# Nanobody substitutions against a DUF493 family protein from a Bdellovibrionales bacterium

Target sequence: MTKSRYTGDHSKFKSVLEAEYTWPADYMFKFIVPKDSVPKVEAMFPHHPISFRNSRNGNYISATITIRADSADLIIAIYEKASHIKGLIAL

Starting nanobody, numbered sequentially rather than by an antibody scheme: QVQLVESGGGLVQSGDSLRLSCTASGRISDLILTGWYRQAPGKRRELVADIQKLGFITYADSVKGRFTISRDNTKDTVYLQMNSLKPEDTAVYYCNAKVGLGITDYWGKGTQVTVSS

In silico complex, binder last:
Amino acid sequence: MTKSRYTGDHSKFKSVLEAEYTWPADYMFKFIVPKDSVPKVEAMFPHHPISFRNSRNGNYISATITIRADSADLIIAIYEKASHIKGLIAL
Amino acid sequence: QVQLVESGGGLVQSGDSLRLSCTASGRISDLILTGWYRQAPGKRRELVADIQKLGFITYADSVKGRFTISRDNTKDTVYLQMNSLKPEDTAVYYCNAKVGLGITDYWGKGTQVTVSS
């Protein structure tokens, strides 16, 4: 029985982001979520368009969001918020 | 199209450690999530820990602080280090992998972990 979720070590991920991007940059998030979690994803991105695509499974939805990010810290903060959505997989 | 092979289970005493390994083979380029589930007799299968492609990790509350999941991408292997084992950790431990945007599940055959008092 699962009661909590948390993300891994962000310092290594931040180093990868800093090596790959010069800020500001467009960053594409892709999440796979259970259908019941779609409203939670929408709530995270009230001012950005979200592209939803149904899976062949039928129980999961992929969501793609592109954000103009000013820093790696913004991207990590978004992944931290996303980690609280049950069943969410970040790609 | 994905095969998962677990190893490392066994019989140990309370307080001991074990390390489980899960090696993936086949069409593994689209692996998005790998992890460990366990099932004790008469209980439902439950998530123990998983690790996402980007490295984000989830633990069940019951194992947090005692178990550590890790991954070696050069060996396509995910590990579960189990410290401070308790009798209530006794279960069959299954490796699970989720593949592709449609989320196809693959399961290993399971490995028994038995923790005696």

All structures and outcomes below were computed, and none was measured.

## Variant 1: L33M + Y59I

The binder's Leu33 (CDR1) grazed the target's Ile89, and its Tyr59 (CDR2) grazed the target's Ser4. With L33M + Y59I in place, the binder was predicted to outperform the starting design, and both substitutions were kept.

Met33 packed against the target's Ile89, while Ile59 only brushed its Lys3 and Arg5. Methionine's longer, flexible chain may have reached that hydrophobic residue more easily, although neither substitution was tested alone.

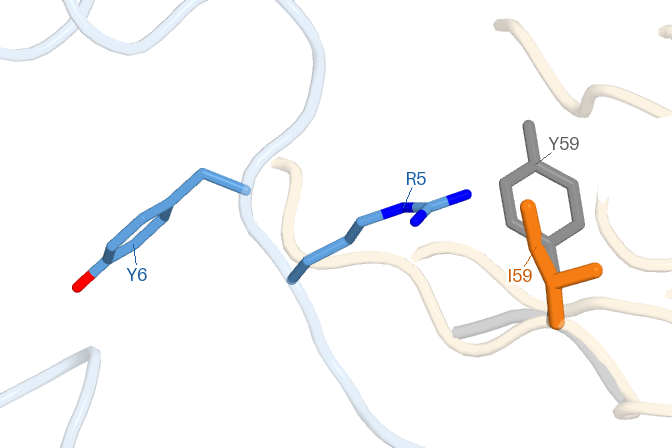
Y59I with target Arg5 and Tyr6, showing the old side chain in gray, the new one in orange and target residues in blue. Only one of the repeated predictions is pictured each time, with dashes for its possible hydrogen bonds; the text follows the consensus of the predictions, so the two can differ.

## Variant 2: G55T + I103L

The binder's Gly55 (CDR2) lightly touched target Thr7, and Ile103 (CDR3) packed against target Ile32 and Tyr60. Modelled binding dropped with G55T + I103L, and the pair was discarded.

The pose shifted. Thr55 met target Phe13 and formed a backbone hydrogen bond with Gly8, and binder Phe56 gained contacts, but Leu103 merely grazed target Ile89. Binder Ile32 lost target Ile89, and binder Leu54 lost Tyr79 and Ala90. The lost hydrophobic packing probably outweighed the gains.

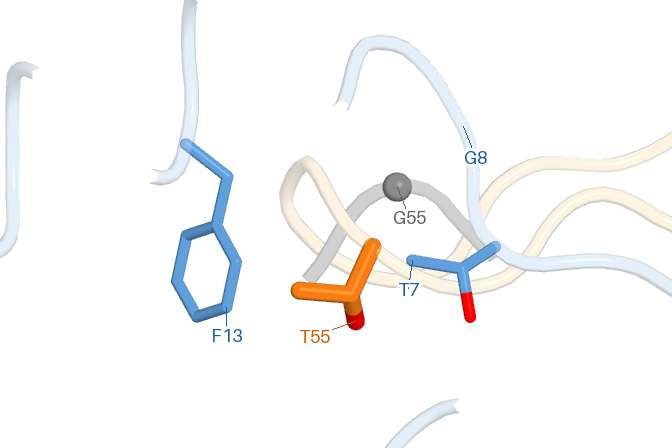
G55T with target Thr7, Gly8 and Phe13.

## Variant 3: Q52T + G102D

The binder's Gln52 (CDR2) hydrogen-bonded to the target backbone at Leu88 and Ala90 and lay against Ile89. Binder Gly102 (CDR3) made a backbone hydrogen bond to target Asn57. Compared with the best design so far, the binder carrying Q52T + G102D showed a predicted gain in affinity, and both substitutions were carried forward.

Thr52 only skimmed target Ala90. Asp102, however, nestled against the target's Ser55–Asn57 loop, hydrogen-bonding to Ser55 and the backbone of Arg56 and Asn57. Binder Leu101 also reached target Ser62. A carboxylate suits a loop offering several hydrogen-bond donors, which may have more than offset the bonds lost at position 52.

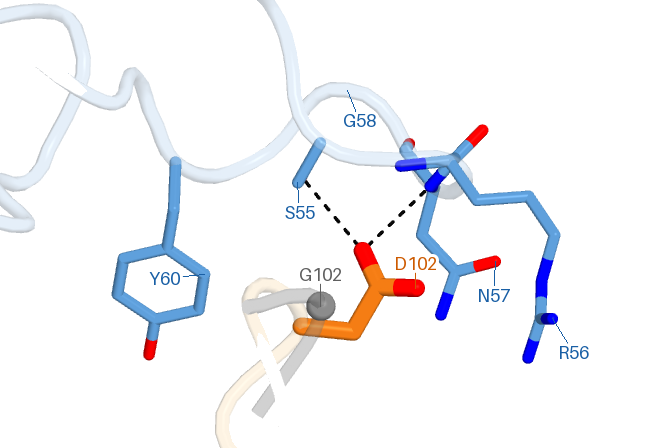
G102D with target Ser55, Arg56, Asn57, Gly58 and Tyr60.

## Variant 4: T52L + I57Q

In CDR2, Thr52 had only its light contact with target Ala90, and Ile57 shared a backbone hydrogen bond with target Arg5. T52L + I57Q reinforced the predicted interaction, and this variant became the best design so far.

Leu52 packed against target Arg5, Tyr6, Ile89 and Ala90, while Gln57 just brushed Arg5. Binder Leu101 gained target Arg53, and binder Leu54 lost Ala90. Leucine plausibly filled a space between two target loops that threonine had left open, though its effect was not isolated.

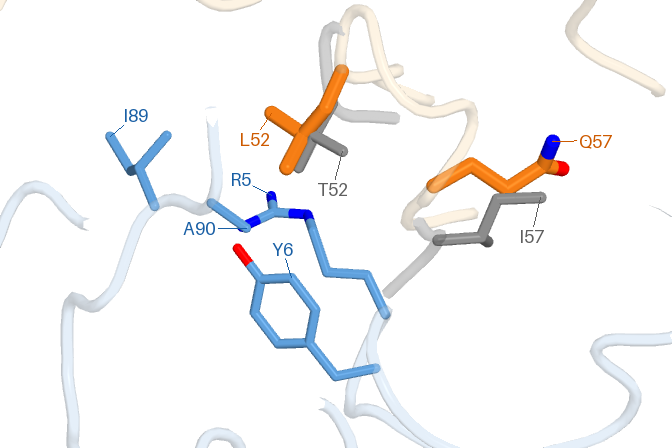
T52L + I57Q with target Arg5, Tyr6, Ile89 and Ala90.

## Variant 5: G100F + L101Y

In CDR3, Gly100 grazed target Ile32, and Leu101 rested on target Ile32, Arg53, Ser55 and Ser62. With G100F + L101Y in place, the binder was predicted to fall far below the best design so far, so the pair was dropped.

No reliable pose emerged. Two aromatic rings may have crowded the target's strands, or the binder's loop may have needed glycine's flexibility.

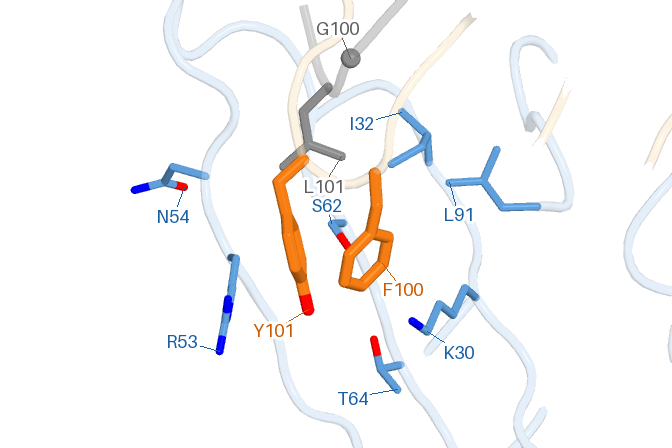
G100F + L101Y with nearby target residues, including Ile32, Arg53 and Ser62.

## Variant 6: I32P + L101A

The binder's Ile32 (CDR1) packed against the target's Ile32, Ile89 and Leu91, and binder Leu101 lay on the target's strands. Modelled binding fell sharply with I32P + L101A, and neither was kept.

The binder could not be placed with confidence. Both substitutions trimmed hydrophobic side chains around target Ile32, and proline may also have distorted CDR1.

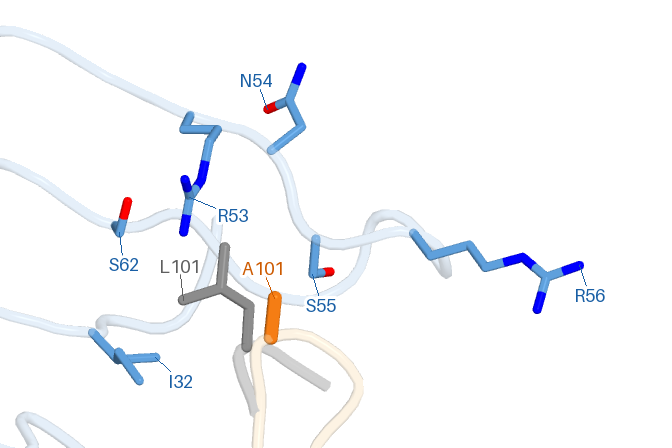
L101A, overlaid on the earlier design's pose, with target residues including Ile32, Arg53, Ser55 and Ser62.

## Variant 7: L101G + D102S

Binder Leu101 supplied packing on the target's strands, and Asp102 held the target's Ser55–Asn57 loop. Relative to the best design so far, the binder carrying L101G + D102S showed a large predicted loss of affinity and was set aside.

It adopted another pose, with the Gly101 backbone hydrogen-bonded to target Asp73 and Ser102 lacking any steady contact. Removing the leucine and the carboxylate together probably left CDR3 too little grip on its original site.

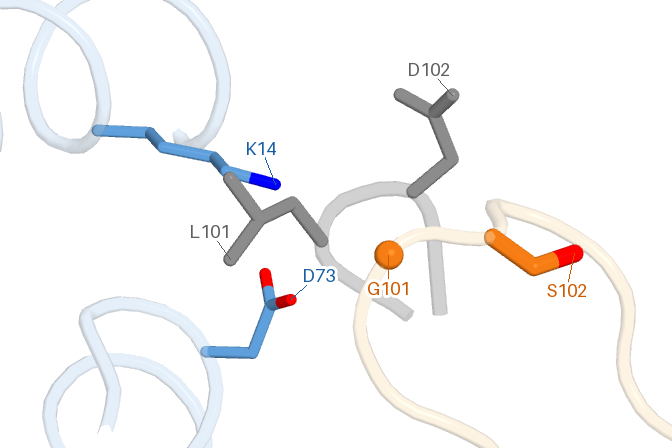
L101G + D102S, with the earlier binder overlaid on the variant's pose, beside target Lys14 and Asp73.

## Variant 8: D50P + D102S

Binder Asp50 (CDR2) formed a salt bridge with target Arg5, while Asp102 hydrogen-bonded to the Ser55–Asn57 loop. D50P + D102S severely undermined the predicted interaction, and the pair was rejected.

The pose was uncertain. Proline cannot form the salt bridge and serine offers fewer hydrogen-bond acceptors than aspartate, so two polar anchors may have failed at once.

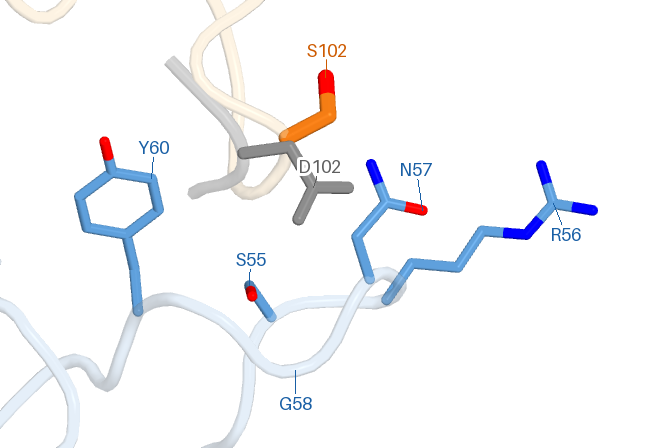
D102S, overlaid on the earlier design's pose, with target Ser55, Arg56, Asn57, Gly58 and Tyr60.

## Variant 9: M33I + I103N

Binder Met33 lay against target Ile89, and Ile103 by now touched target Ile32, Tyr60 and Ile89. With M33I + I103N in place, the binder was predicted to underperform the best design so far by a wide margin and was not retained.

In a different pose, Ile33 grazed target Ala77 and Asn103 found no lasting partner. A polar amide likely suited the hydrophobic patch poorly, and isoleucine may have lacked methionine's reach.

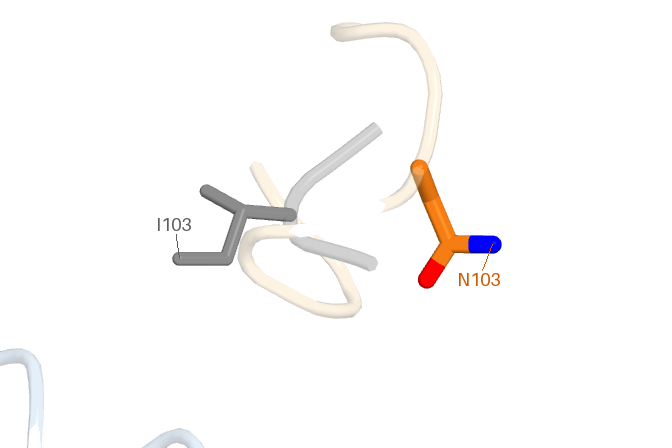
I103N, with the earlier binder overlaid on the variant's pose and no target residue near enough to draw.

## Variant 10: D50R + L52Y

Binder Asp50 paired with target Arg5, and Leu52 sat among target Arg5, Tyr6, Ile89 and Ala90. Modelled binding dropped steeply with D50R + L52Y, and both were discarded.

No dependable pose was found. Arg50 would be expected to repel target Arg5, and tyrosine may have been too large for the leucine's space.

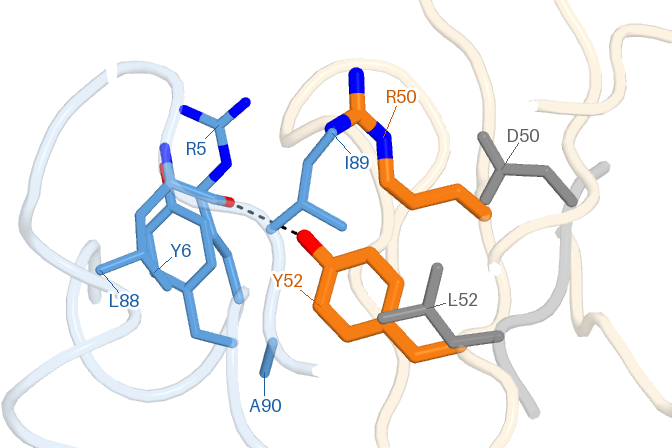
D50R + L52Y with target Arg5, Tyr6, Leu88, Ile89 and Ala90.

## Variant 11: L52Y + F56I

Binder Leu52 bridged two target loops, and Phe56 (CDR2) packed against target Arg5, Tyr6, His10, Phe13 and Tyr79. Against the best design so far, the binder carrying L52Y + F56I showed a large loss of computed affinity and was dropped.

Its placement was unresolved. Besides possible crowding by Tyr52, isoleucine lacked the flat ring that presumably suited this largely aromatic site.

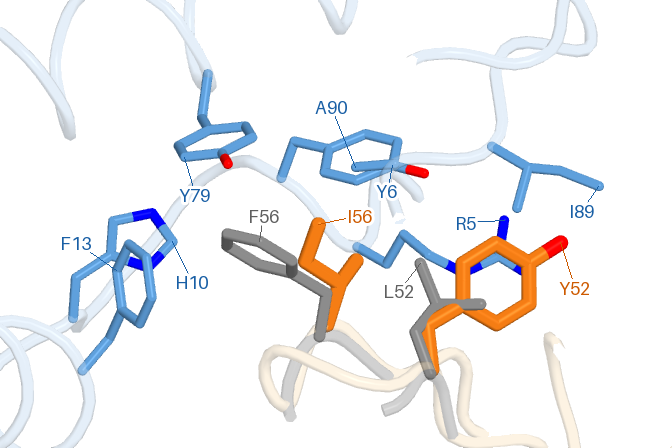
L52Y + F56I, overlaid on the earlier design's pose, with target residues including Tyr6, Phe13, Tyr79 and Ile89.

## Variant 12: I32V + L54V

Binder Ile32 touched target Ile32, Ile89 and Leu91, and binder Leu54 (CDR2) touched target Tyr79 and Leu91. I32V + L54V greatly weakened the predicted interaction, and the pair was not kept.

Val32 retained the same partners, while Val54 kept target Leu91 and traded Tyr79 for Ala90. Shorter side chains may have packed more loosely, but these modest changes did not explain so large a loss.

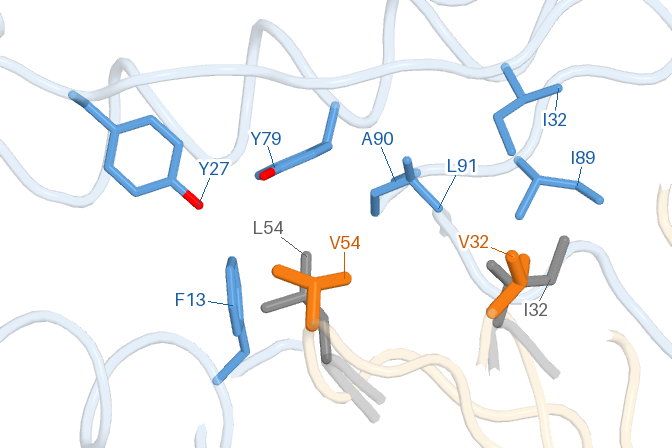
I32V + L54V with target residues including Ile32, Tyr79, Ile89, Ala90 and Leu91.

## Variant 13: L52Y + L101P

Binder Leu52 filled the space beside target Tyr6 and Ile89, and Leu101 covered target Ile32 and its neighbors. With L52Y + L101P in place, the binder was predicted to do far worse than the best design so far and was rejected.

As in the earlier Tyr52 variants, no trustworthy pose appeared, although that substitution was never tested alone. Proline may also have bent CDR3 away from the target.

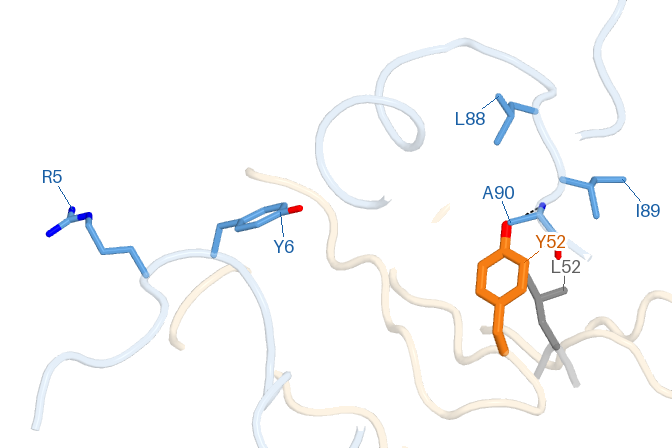
L52Y with target Arg5, Tyr6, Leu88, Ile89 and Ala90.

## Variant 14: M33F + F56W

Binder Met33 contacted target Ile89, and Phe56 occupied the aromatic site around target Phe13 and Tyr79. Modelled binding fell heavily with M33F + F56W, and neither was carried forward.

The binder settled into a different pose, with Phe33 against target Ile89 and Leu91. Trp56 touched target Thr7, His10, Phe13, Ile76, Tyr79 and Glu80, but no longer Arg5 or Tyr6. The larger rings may have found room only by displacing the binder.

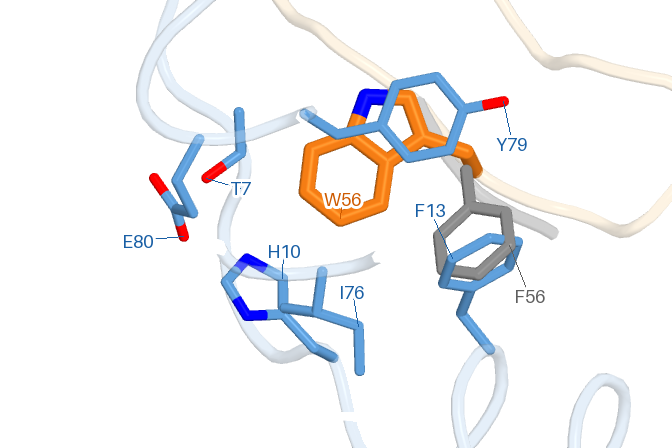
F56W, with the earlier binder overlaid on the variant's pose, beside target Thr7, His10, Phe13, Ile76, Tyr79 and Glu80.

## Variant 15: M33P + F56W

Binder Met33 again started against target Ile89, and Phe56 among the target's aromatic residues. Compared with the best design so far, the binder carrying M33P + F56W showed a steep predicted loss of affinity and was discarded.

This time the pose was unreliable. Tryptophan may again have been too bulky, while proline could have shortened the reach of CDR1 and strained its backbone.

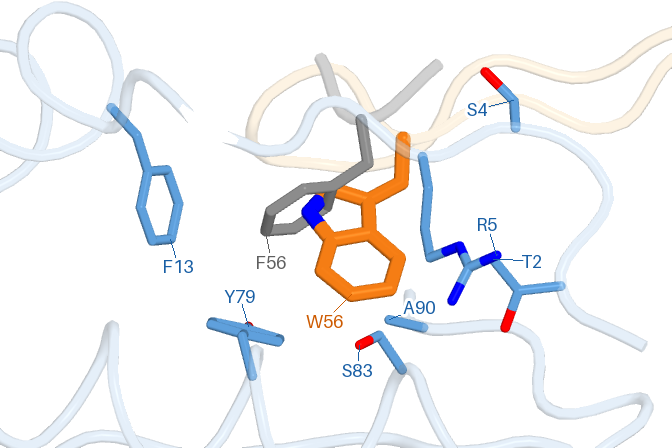
F56W with target residues including Arg5, Phe13, Tyr79 and Ala90.

## Variant 16: L52A + L54E

Binder Leu52 and Leu54 together covered target Ile89, Ala90 and Leu91, along with Arg5, Tyr6 and Tyr79. L52A + L54E badly undermined the predicted interaction, and both were dropped.

No convincing pose resulted. Alanine probably left a gap, and glutamate would have put a charge against a hydrophobic surface.

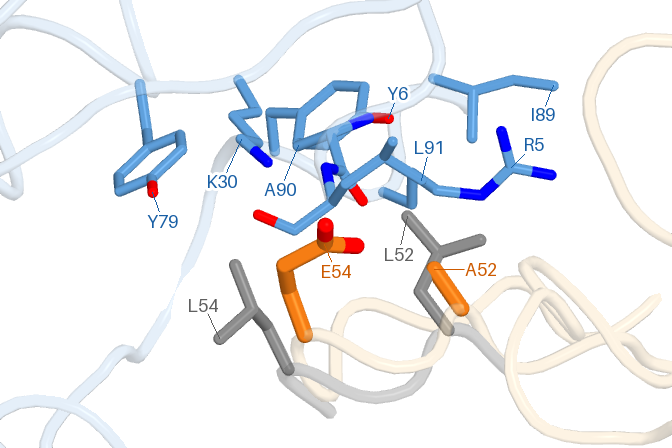
L52A + L54E, overlaid on the earlier design's pose, with target residues including Tyr6, Tyr79, Ile89 and Leu91.

## Variant 17: L52I + I103F

Binder Leu52 and Ile103 both touched target Ile89, the former also meeting Arg5, Tyr6 and Ala90, and the latter Ile32 and Tyr60. With L52I + I103F in place, the binder was predicted to trail the best design so far by a large margin and was set aside.

Ile52 lost target Ile89, while Phe103 kept the same partners. Binder Leu54 regained target Ala90, but Leu101 lost its packing on Arg53 and Asp102 its packing on Arg56. Altered branching and a bulkier ring may have loosened the fit, though the contacts only partly accounted for the drop.

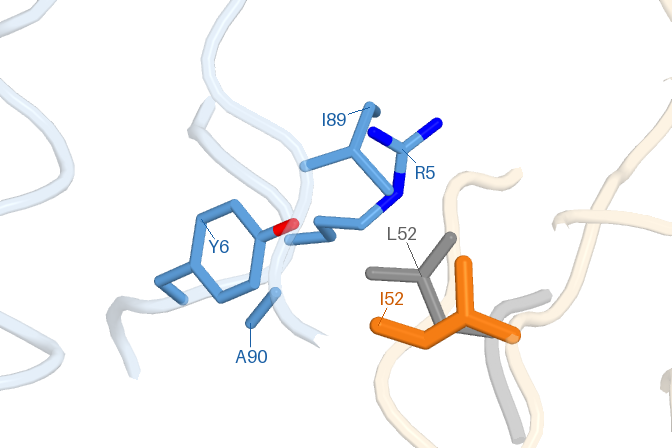
L52I with target Arg5, Tyr6, Ile89 and Ala90.

## The final design

Variant 4 was the best overall, carrying L33M + Q52L + I57Q + Y59I + G102D relative to the start. It was predicted to bind far better than the starting nanobody, with a confidently modelled interface.

Final sequence: QVQLVESGGGLVQSGDSLRLSCTASGRISDLIMTGWYRQAPGKRRELVADILKLGFQTIADSVKGRFTISRDNTKDTVYLQMNSLKPEDTAVYYCNAKVGLDITDYWGKGTQVTVSS

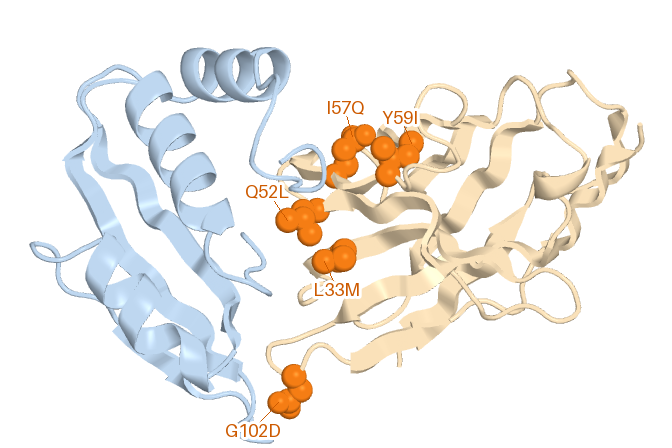
The final complex, with the target in pale blue, the binder in pale orange and side chains that differ from the start as orange spheres.

## What this target wants from a binder

Because substitutions came in pairs, the preferences at single positions remain inferences. The predictions favored closely fitted aliphatic side chains over the target's Ile32 and Ile89–Leu91: binder Ile32, Met33, Leu52, Leu54, Leu101 and Ile103. They also favored phenylalanine at binder position 56, against the target's Tyr6, His10, Phe13 and Tyr79.

Around that core, the favored polar anchors were binder Asp50 and Thr58 for the target's Arg5, and binder Asp102 for its Ser55–Asn57 loop.

The predictions argued against shrinking the hydrophobic residues, replacing them with polar ones or larger rings, introducing proline at the interface, or removing either aspartate. Even variants with swaps among leucine, isoleucine and valine fared worse, suggesting that this target requires a matching shape as well as hydrophobicity.